# Mutating a minibinder against a lipid A deacylase-related protein

The target was a lipid A 3-O-deacylase-related protein from Pelagibacterium: MRKSVIAALGALMIASPVAAQDIALDELRAGVFYHSAYSGFLPTGDNWDFTRLENVKFSALFTSPDIEAFRWIGSPRPEIGATLNLKGRENLIHANLNWQIPVFDTPLYLELGFGAAITDGALSGATRPARNFGCSFNFYDAAGIGANVSDNVTVTLRYEHISNLELCSPNEGLSNLGLMVGVKF

The starting design was a 91-residue minibinder: SPPLSSGTPAERRRRARRARWRRLRKRQPPLLLALLSIASSPNPVADAARALKDAIDEGNGFAIPVLLTLYMLVVDDGDEEGVREIRAIIL

The two are predicted to dock like this:
Amino acid sequence: MRKSVIAALGALMIASPVAAQDIALDELRAGVFYHSAYSGFLPTGDNWDFTRLENVKFSALFTSPDIEAFRWIGSPRPEIGATLNLKGRENLIHANLNWQIPVFDTPLYLELGFGAAITDGALSGATRPARNFGCSFNFYDAAGIGANVSDNVTVTLRYEHISNLELCSPNEGLSNLGLMVGVKF
Amino acid sequence: SPPLSSGTPAERRRRARRARWRRLRKRQPPLLLALLSIASSPNPVADAARALKDAIDEGNGFAIPVLLTLYMLVVDDGDEEGVREIRAIIL
């Protein structure tokens, strides 16, 4: 049951009509992330924990389709990625749209991401620092600050979060913080 | 040889990337400035939601994913008053 649901959700994300258009690989990223760097969804409190630099991440960003609907909503780039825990806690894969907000006339940008994720983490019964996700399906959210270091290289500080938005119980979620280096094609 | 205007696939991607960046620089920084100016307000959730709703009504579709993100943050934080305020603004 669980494996079949994961495969179906993954196929839906990959088979989207946007993915079938003239979408080309635009940027590849790799990085290292702190596992569960914040307890909660909003990173506005004092619940930071930088003791577990144990996640590695890879993602691919694709060109934003040049159609009016996408231009209207801010020309987001489709993104797929994976965050892998080197200590065997939990892994996730995600598919999302990635919005970029240039900061004035500088090479800096803010990023926002929104989409879906699938995790192999525990549904219940895990002991901290592992998390309990309630469902394998979660929403994926990201926010970040980055820079176009050159015409082809980026560096991005990303806060990523998954939660099931109370569709399942429990909903402990996972918030990771890390640094990514990207190469554009 | 092919016309220079057609370019190689890499040249076309580079031009598209530059065009996208120019559109984003023109369109999105005013939204960023508006949100930053109300972040210090006494009620930043309601003020942000109003600014985003106004941007949507003016045709800036990027405000939609930002407003969705704001709503999800407020729901997940358990801010019931913030949820009611956002609903009152968008309905």
């Amino acid at each position: 049951m669980r494996k079949s649901v994961i495969a179906a959700l993954g196929a839906l994300m990959i088979a989207s009509p946007v993915a079938a258009q003239d979408i080309a690989l635009d940027e590849l990223r790799a990085g290292v992330f702190y596992h569960s760097a914040y307890s909660g969804f909003l990173p506005t409190g004092d619940n930071w924990d930088f003791t577990r630099l144990e996640n590695v991440k890879f993602s691919a960003l694709f060109t934003s389709p040049d159609i009016e609907a996408f231009r209207w909503i801010g020309s987001p780039r489709p993104e797929i990625g994976a965050t892998l825990n080197l200590k065997g806690r939990e892994n996730l894969i995600h598919a999302n749209l990635n919005w970029q907000i240039p900061v004035f006339d500088t090479p800096l940008y803010l990023e926002l991401g929104f989409g879906a994720a699938i995790t192999d983490g525990a549904l219940s019964g895990a002991t901290r620092p592992a998390r309990n996700f309630g469902c394998s399906f979660n929403f994926y959210d990201a926010a970040g600050i980055g820079a176009n270091v050159s015409d082809n290289v980026t560096v991005t500080l990303r806060y990523e979060h998954i939660s099931n938005l109370e569709l399942c119980s429990p909903n402990e979620g996972l918030s990771n913080l890390g640094l990514m280096v990207g190469v554009k094609f | 040889s092919p016309p220079l205007s057609s370019g190689t696939p890499a040249e076309r991607r580079r031009r598209a990337r530059r065009a996208r960046w120019r559109r984003l620089r023109k369109r999105q920084p005013p939204l960023l400035l508006a949100l930053l100016s109300i972040a210090s307000s006494p009620n930043p959730v309601a003020d942000a939601a109003r600014a985003l709703k106004d941007a949507i009504d003016e045709g800036n579709g990027f405000a939609i994913p930002v407003l969705l993100t704001l709503y999800m943050l407020v729901v997940d934080d358990g801010d019931e008053e913030g949820v009611r305020e956002i609903r009152a603004i968008i309905l």

The site combined strands, loops and a short helical stretch. Binder helix 1 lay across target Pro102, Phe104 and Tyr109, with arginines reaching the target's C-terminal Lys184 and Phe185. Binder helix 3 faced an aromatic surface formed by target Trp72, Trp99, Phe114 and Phe41.

All structures and binding effects here were computed, and none was measured. Each candidate was made from, and compared with, the best design so far, called the reference.

## 1. G61P, F62A and I64A

In helix 3, Gly61 and Phe62 made backbone hydrogen bonds with target Trp72, which Ile64 also touched. Phe62 rested against target Gly74, Trp99 and Ile101. Computed binding went down. Pro61 met target Trp72, but Ala62 only grazed the surface and Ala64 lost contact. Less hydrophobic burial and proline's missing backbone NH may both have contributed.

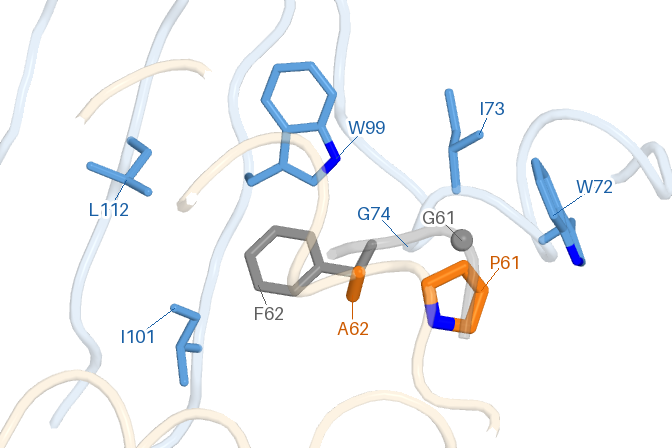
F62A and G61P near target Trp72, Trp99 and Ile101, with old side chains gray, new ones orange and target residues blue. Throughout, dashed lines are the polar contacts of just the one model drawn; only those that persist from model to model count as bonds in the text.

## 2. R27G

Arg27, in helix 1, hydrogen-bonded to the backbone of target Arg71 and Trp72. Predicted binding was about the same, so the reference stayed. Gly27 made no lasting contact, suggesting that those bonds were dispensable.

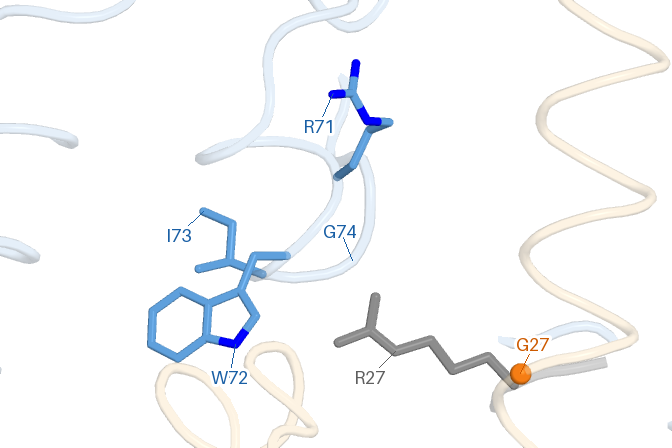
R27G beside target Arg71 and Trp72.

## 3. R20Q

Arg20, also in helix 1, hydrogen-bonded to target Gln100 and the Ser75 backbone, and lay against target Arg77. The candidate was predicted to bind more weakly. It could not be placed reliably on the target, so one can only guess that arginine's reach outweighed repulsion from the nearby positive charge.

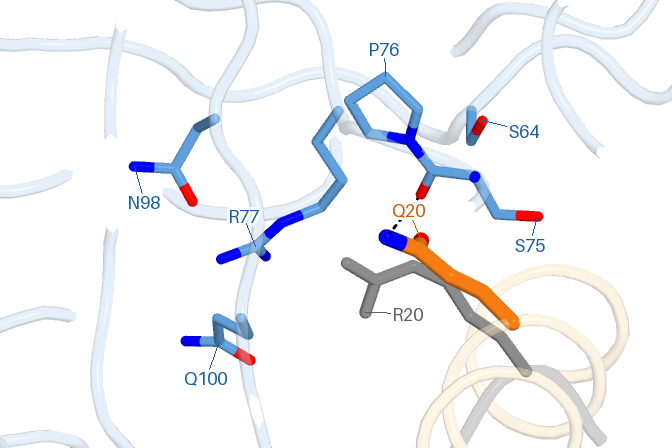
R20Q near target Ser75, Arg77 and Gln100.

## 4. F62Y, P65M and D76W

Along helix 3, Phe62 touched target Gly74, Trp99 and Ile101, Pro65 touched target Trp99, and Asp76 touched target Phe41. The result was a large predicted loss. All three replacements were bigger, making crowding plausible, but the modelled complex was too uncertain to show it.

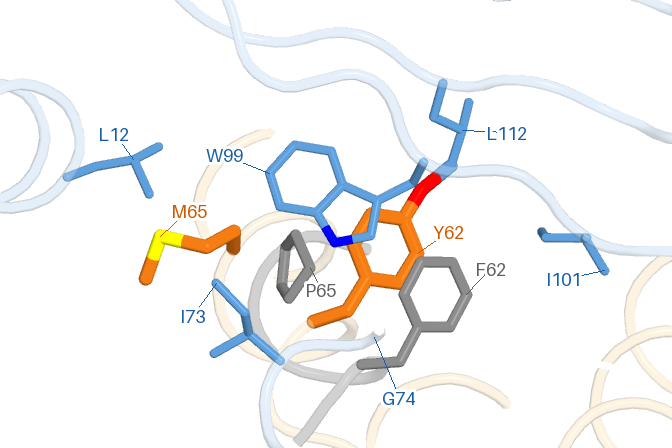
F62Y and P65M near target Trp99 and Ile101.

## 5. L73M

Leu73, late in helix 3, contacted target loop residue Leu42. Computed binding went up, and this became the reference. Met73 reached both Phe41 and Leu42 of the target, while binder Asp76 gained hydrogen bonds to target His161 and Ser163. The flexible, unbranched chain may have fitted the loop more easily.

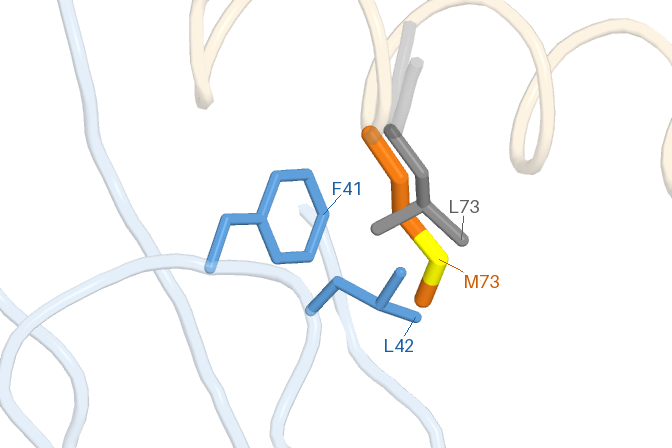
L73M beside target Phe41 and Leu42.

## 6. L68M

Leu68, midway along helix 3, leaned on target strand residue Phe114. Predicted affinity hardly moved, and the mutation was not kept. Met68 touched the same ring, apparently an equivalent hydrophobic contact.

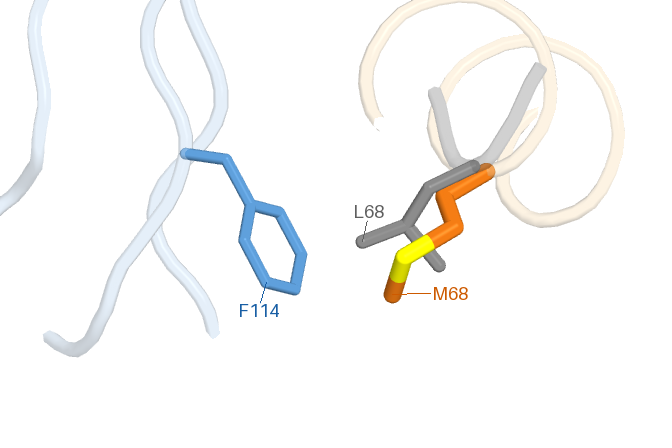
L68M beside target Phe114.

## 7. F62I, M73S and A88R

Phe62 contacted target residues 72 to 74, Trp99 and Ile101, and Met73 covered target Phe41 and Leu42. Ala88, in helix 4, had no stable target partner. The trio was expected to enhance affinity and was carried forward.

Ile62 retained target Gly74, Trp99 and Ile101, Ser73 kept only target Leu42, and Arg88 stayed unengaged. Binder Asp76 exchanged its hydrogen bonds for one to the target Phe41 backbone. Helix 3 may have settled more favorably, though no single mutation could be credited.

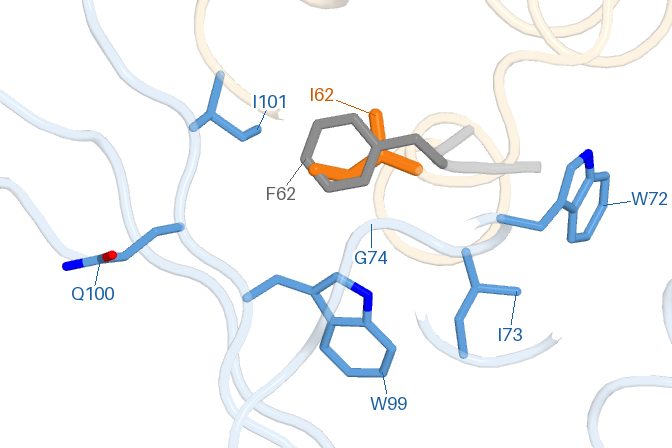
F62I among target Gly74, Trp99 and Ile101.

## 8. P29R

Pro29, in helix 1, touched target loop residue Phe104. Computed binding held level, leaving the reference unchanged. Arg29 kept that contact and added a salt bridge to target Asp105, perhaps offset by hydrogen bonds lost from binder Arg20 and Arg23.

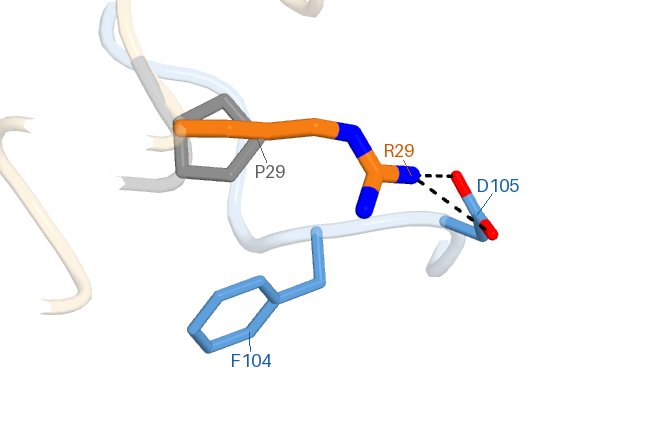
P29R near target Phe104 and Asp105.

## 9. R13D, W21M and Q28N

In helix 1, Arg13 hydrogen-bonded to the target Phe185 backbone, Trp21 lay against target Pro102 and Tyr109, and Gln28 met target Ile101. Together the mutations were expected to hurt. Met21 lost target Tyr109, while Asp13 and Asn28 made only glancing contacts. The smaller side chains probably covered too little surface.

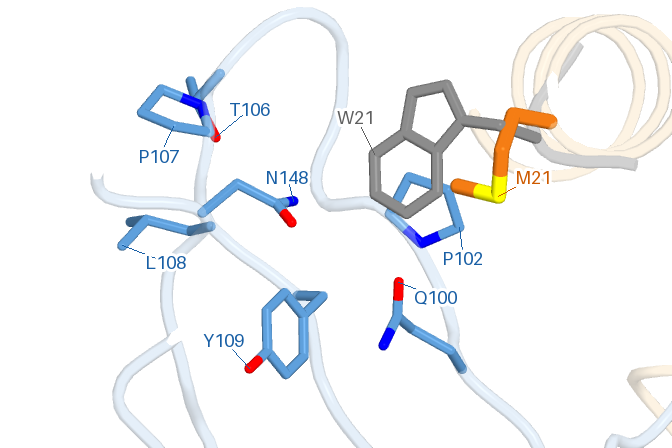
W21M near target Pro102 and Tyr109.

## 10. L24F, I64M and T69M

Leu24 in helix 1 touched target Gly74 and Pro102. In helix 3, Ile64 met target Trp72, and Thr69 met target Leu42 and Leu112. Computed binding fell sharply. Both methionines found new neighbors, but Phe24 only skimmed the target and binder Arg20 lost target Ser75. The added bulk may have disturbed how the helices sat.

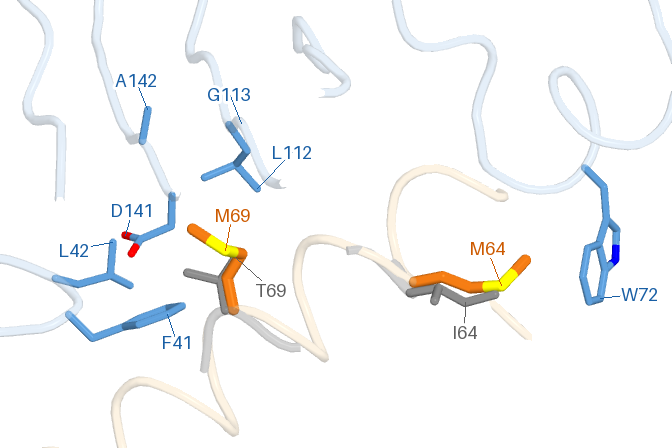
T69M and I64M near target Phe41, Trp72 and Leu112.

## 11. R27T, P65M and L68Y

Arg27 hydrogen-bonded to the target Arg71 backbone, Pro65 touched target Trp99 and Phe114, and Leu68 shared that phenylalanine. This candidate was predicted to bind much more weakly. Thr27 lost contact, yet Met65 and Tyr68 kept their partners, so the contacts explained little. Since R27G had been tolerated, the helix 3 mutations were likelier causes.

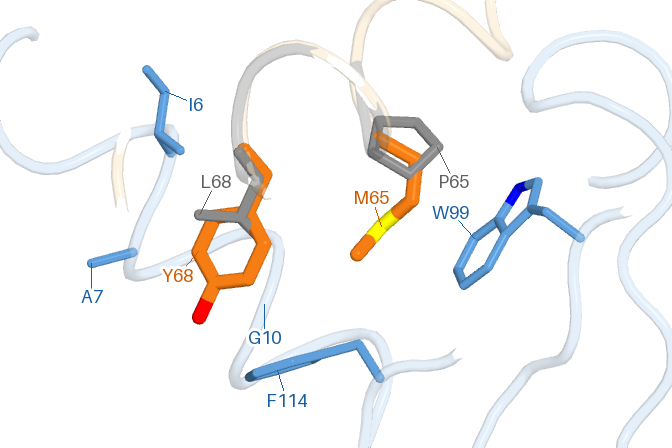
P65M and L68Y near target Trp99 and Phe114.

## 12. L24E, P29R and T69A

Leu24 sat against target Gly74 and Pro102, Pro29 against target Phe104, and Thr69 against target Leu42 and Leu112. A predicted gain made this the new reference.

Glu24 kept target Pro102, Arg29 kept target Phe104, and Ala69 nestled against target Leu112 and Phe114. Binder Arg18 gained a salt bridge to target Asp151, while binder Arg17 lost one to target Asp26. Alanine may have suited the hydrophobic strands, and glutamate its arginine-rich helix, but neither was tested separately. P29R alone had been neutral.

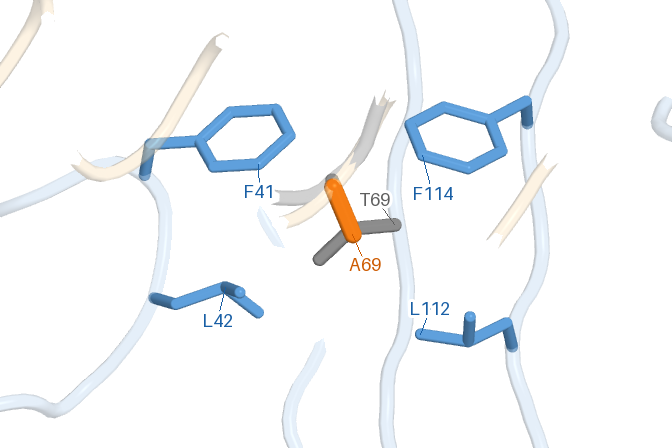
T69A near target Leu42, Leu112 and Phe114.

## 13. R17L, I62L and I64E

Arg17 hydrogen-bonded to the backbone of target Asp151 and Phe185. Ile62 touched target Gly74 and Ile101, and Ile64 touched target Trp72 and Ile73. The set was expected to reduce affinity greatly. The binder shifted, with Leu17 against target Asn152 and Lys184, Leu62 against target Ile73 and Trp99, and Glu64 disengaged. Losing hydrogen bonds and placing a charge by a hydrophobic patch were both plausible costs.

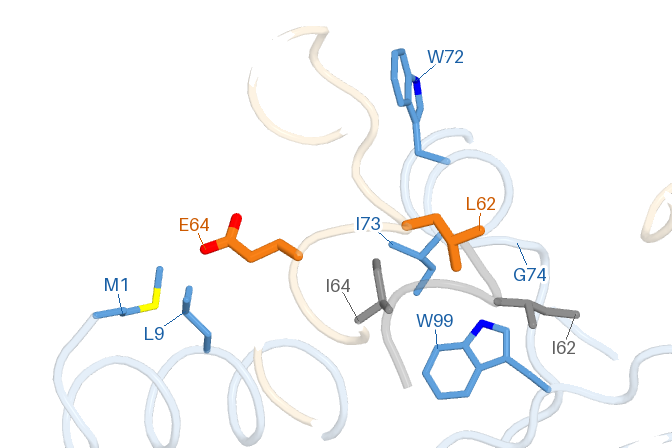
I62L and I64E near target Trp72, Ile73 and Trp99, with the old binder overlaid on the new pose.

## 14. W21Y

Trp21 spanned target Pro102 and Tyr109. Its replacement brought a predicted loss. Tyr21 kept target Pro102 and hydrogen-bonded to the backbone of target Thr106 and Leu108, but lost target Tyr109. The broad indole ring was apparently worth more than the new polar bonds.

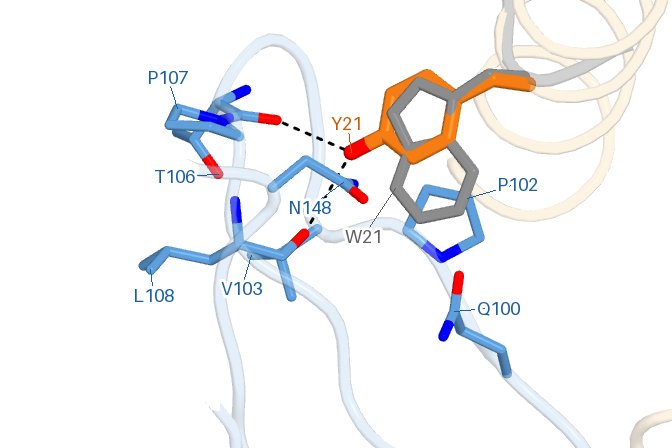
W21Y near target Pro102, Thr106 and Leu108.

## 15. L33M

Leu33, in helix 1, contacted target Phe104. Affinity was expected to stay much the same, and the reference stood. Met33 met the same ring, suggesting that either hydrophobic chain could serve.

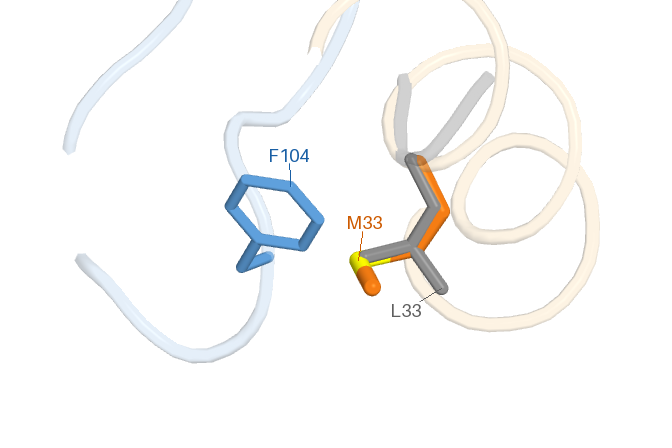
L33M beside target Phe104.

## 16. R17A, R29P and L36K

Arg17 held the backbone of target Asp151 and Phe185, while Arg29 and Leu36 both touched target Phe104. Computed binding dropped. In a shifted pose, Ala17 met target Thr63, Pro29 and Lys36 had no stable partners, and binder Trp21 left its patch. Helix 1 may have lost anchors at both ends.

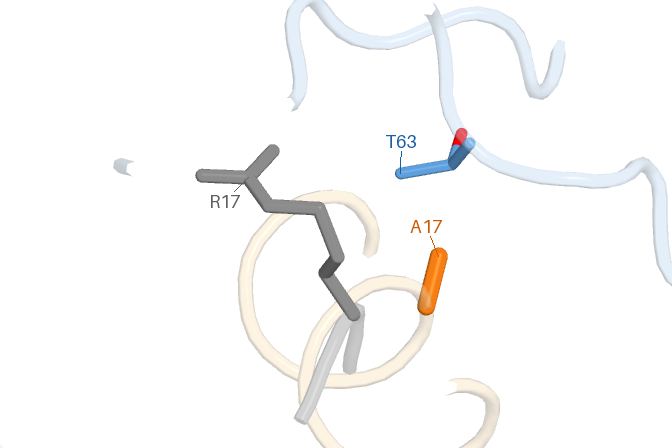
R17A near target Thr63, with the old binder overlaid on the new pose.

## 17. R18I, W21R and L32F

Arg18 formed a salt bridge with target Asp151, Trp21 covered target Pro102 and Tyr109, and Leu32 touched target Ile101, Val103 and Phe104. The predicted loss was large. Ile18 could not keep the bridge, Arg21 sat near positively charged target Lys184, and Phe32 traded target Ile101 for Leu110. Poorer electrostatics and the missing indole probably both mattered.

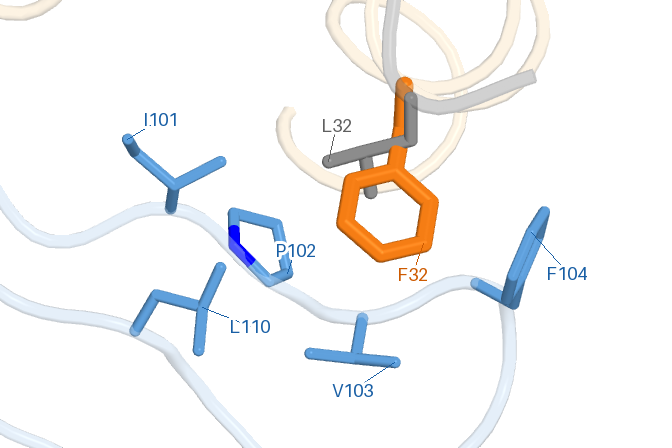
L32F among target Ile101, Val103, Phe104 and Leu110.

## The best design and what the predictions favored

Candidate 12 was best overall and was predicted to bind far more tightly than the start. It carried L24E, P29R, F62I, T69A, L73S and A88R, and its interface was modelled with confidence.

Final sequence: SPPLSSGTPAERRRRARRARWRRERKRQRPLLLALLSIASSPNPVADAARALKDAIDEGNGIAIPVLLALYMSVVDDGDEEGVREIRRIIL

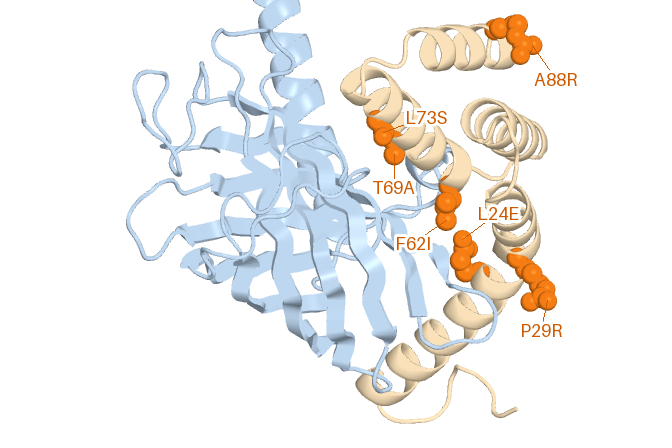
The final complex, with the target pale blue, the binder pale orange and side chains that differ from the start as orange spheres.

On binder helix 1, the predictions favored tryptophan at 21 against target Pro102 and Tyr109, and arginine over glutamine at 20, each supported by a single mutation. Evidence from combinations suggested keeping arginines at 17 and 18 near target Asp151, and aliphatic side chains at 32 and 36 around target Phe104.

On binder helix 3, they favored modestly sized hydrophobic residues: Ile62 by target Ile101, Ile64 by target Trp72, and Pro65, Leu68 and Ala69 around target Phe114. Methionine was tolerated at binder positions 33 and 68, and position 73 appeared in improved designs as either methionine or serine.

The predictions argued against replacing binder Trp21 and, less certainly because the mutations came in groups, against trimming 62 and 64 to alanine, putting charge at 36 or 64, or enlarging several interface residues at once. An added hydrogen bond or salt bridge was not enough by itself to raise computed binding.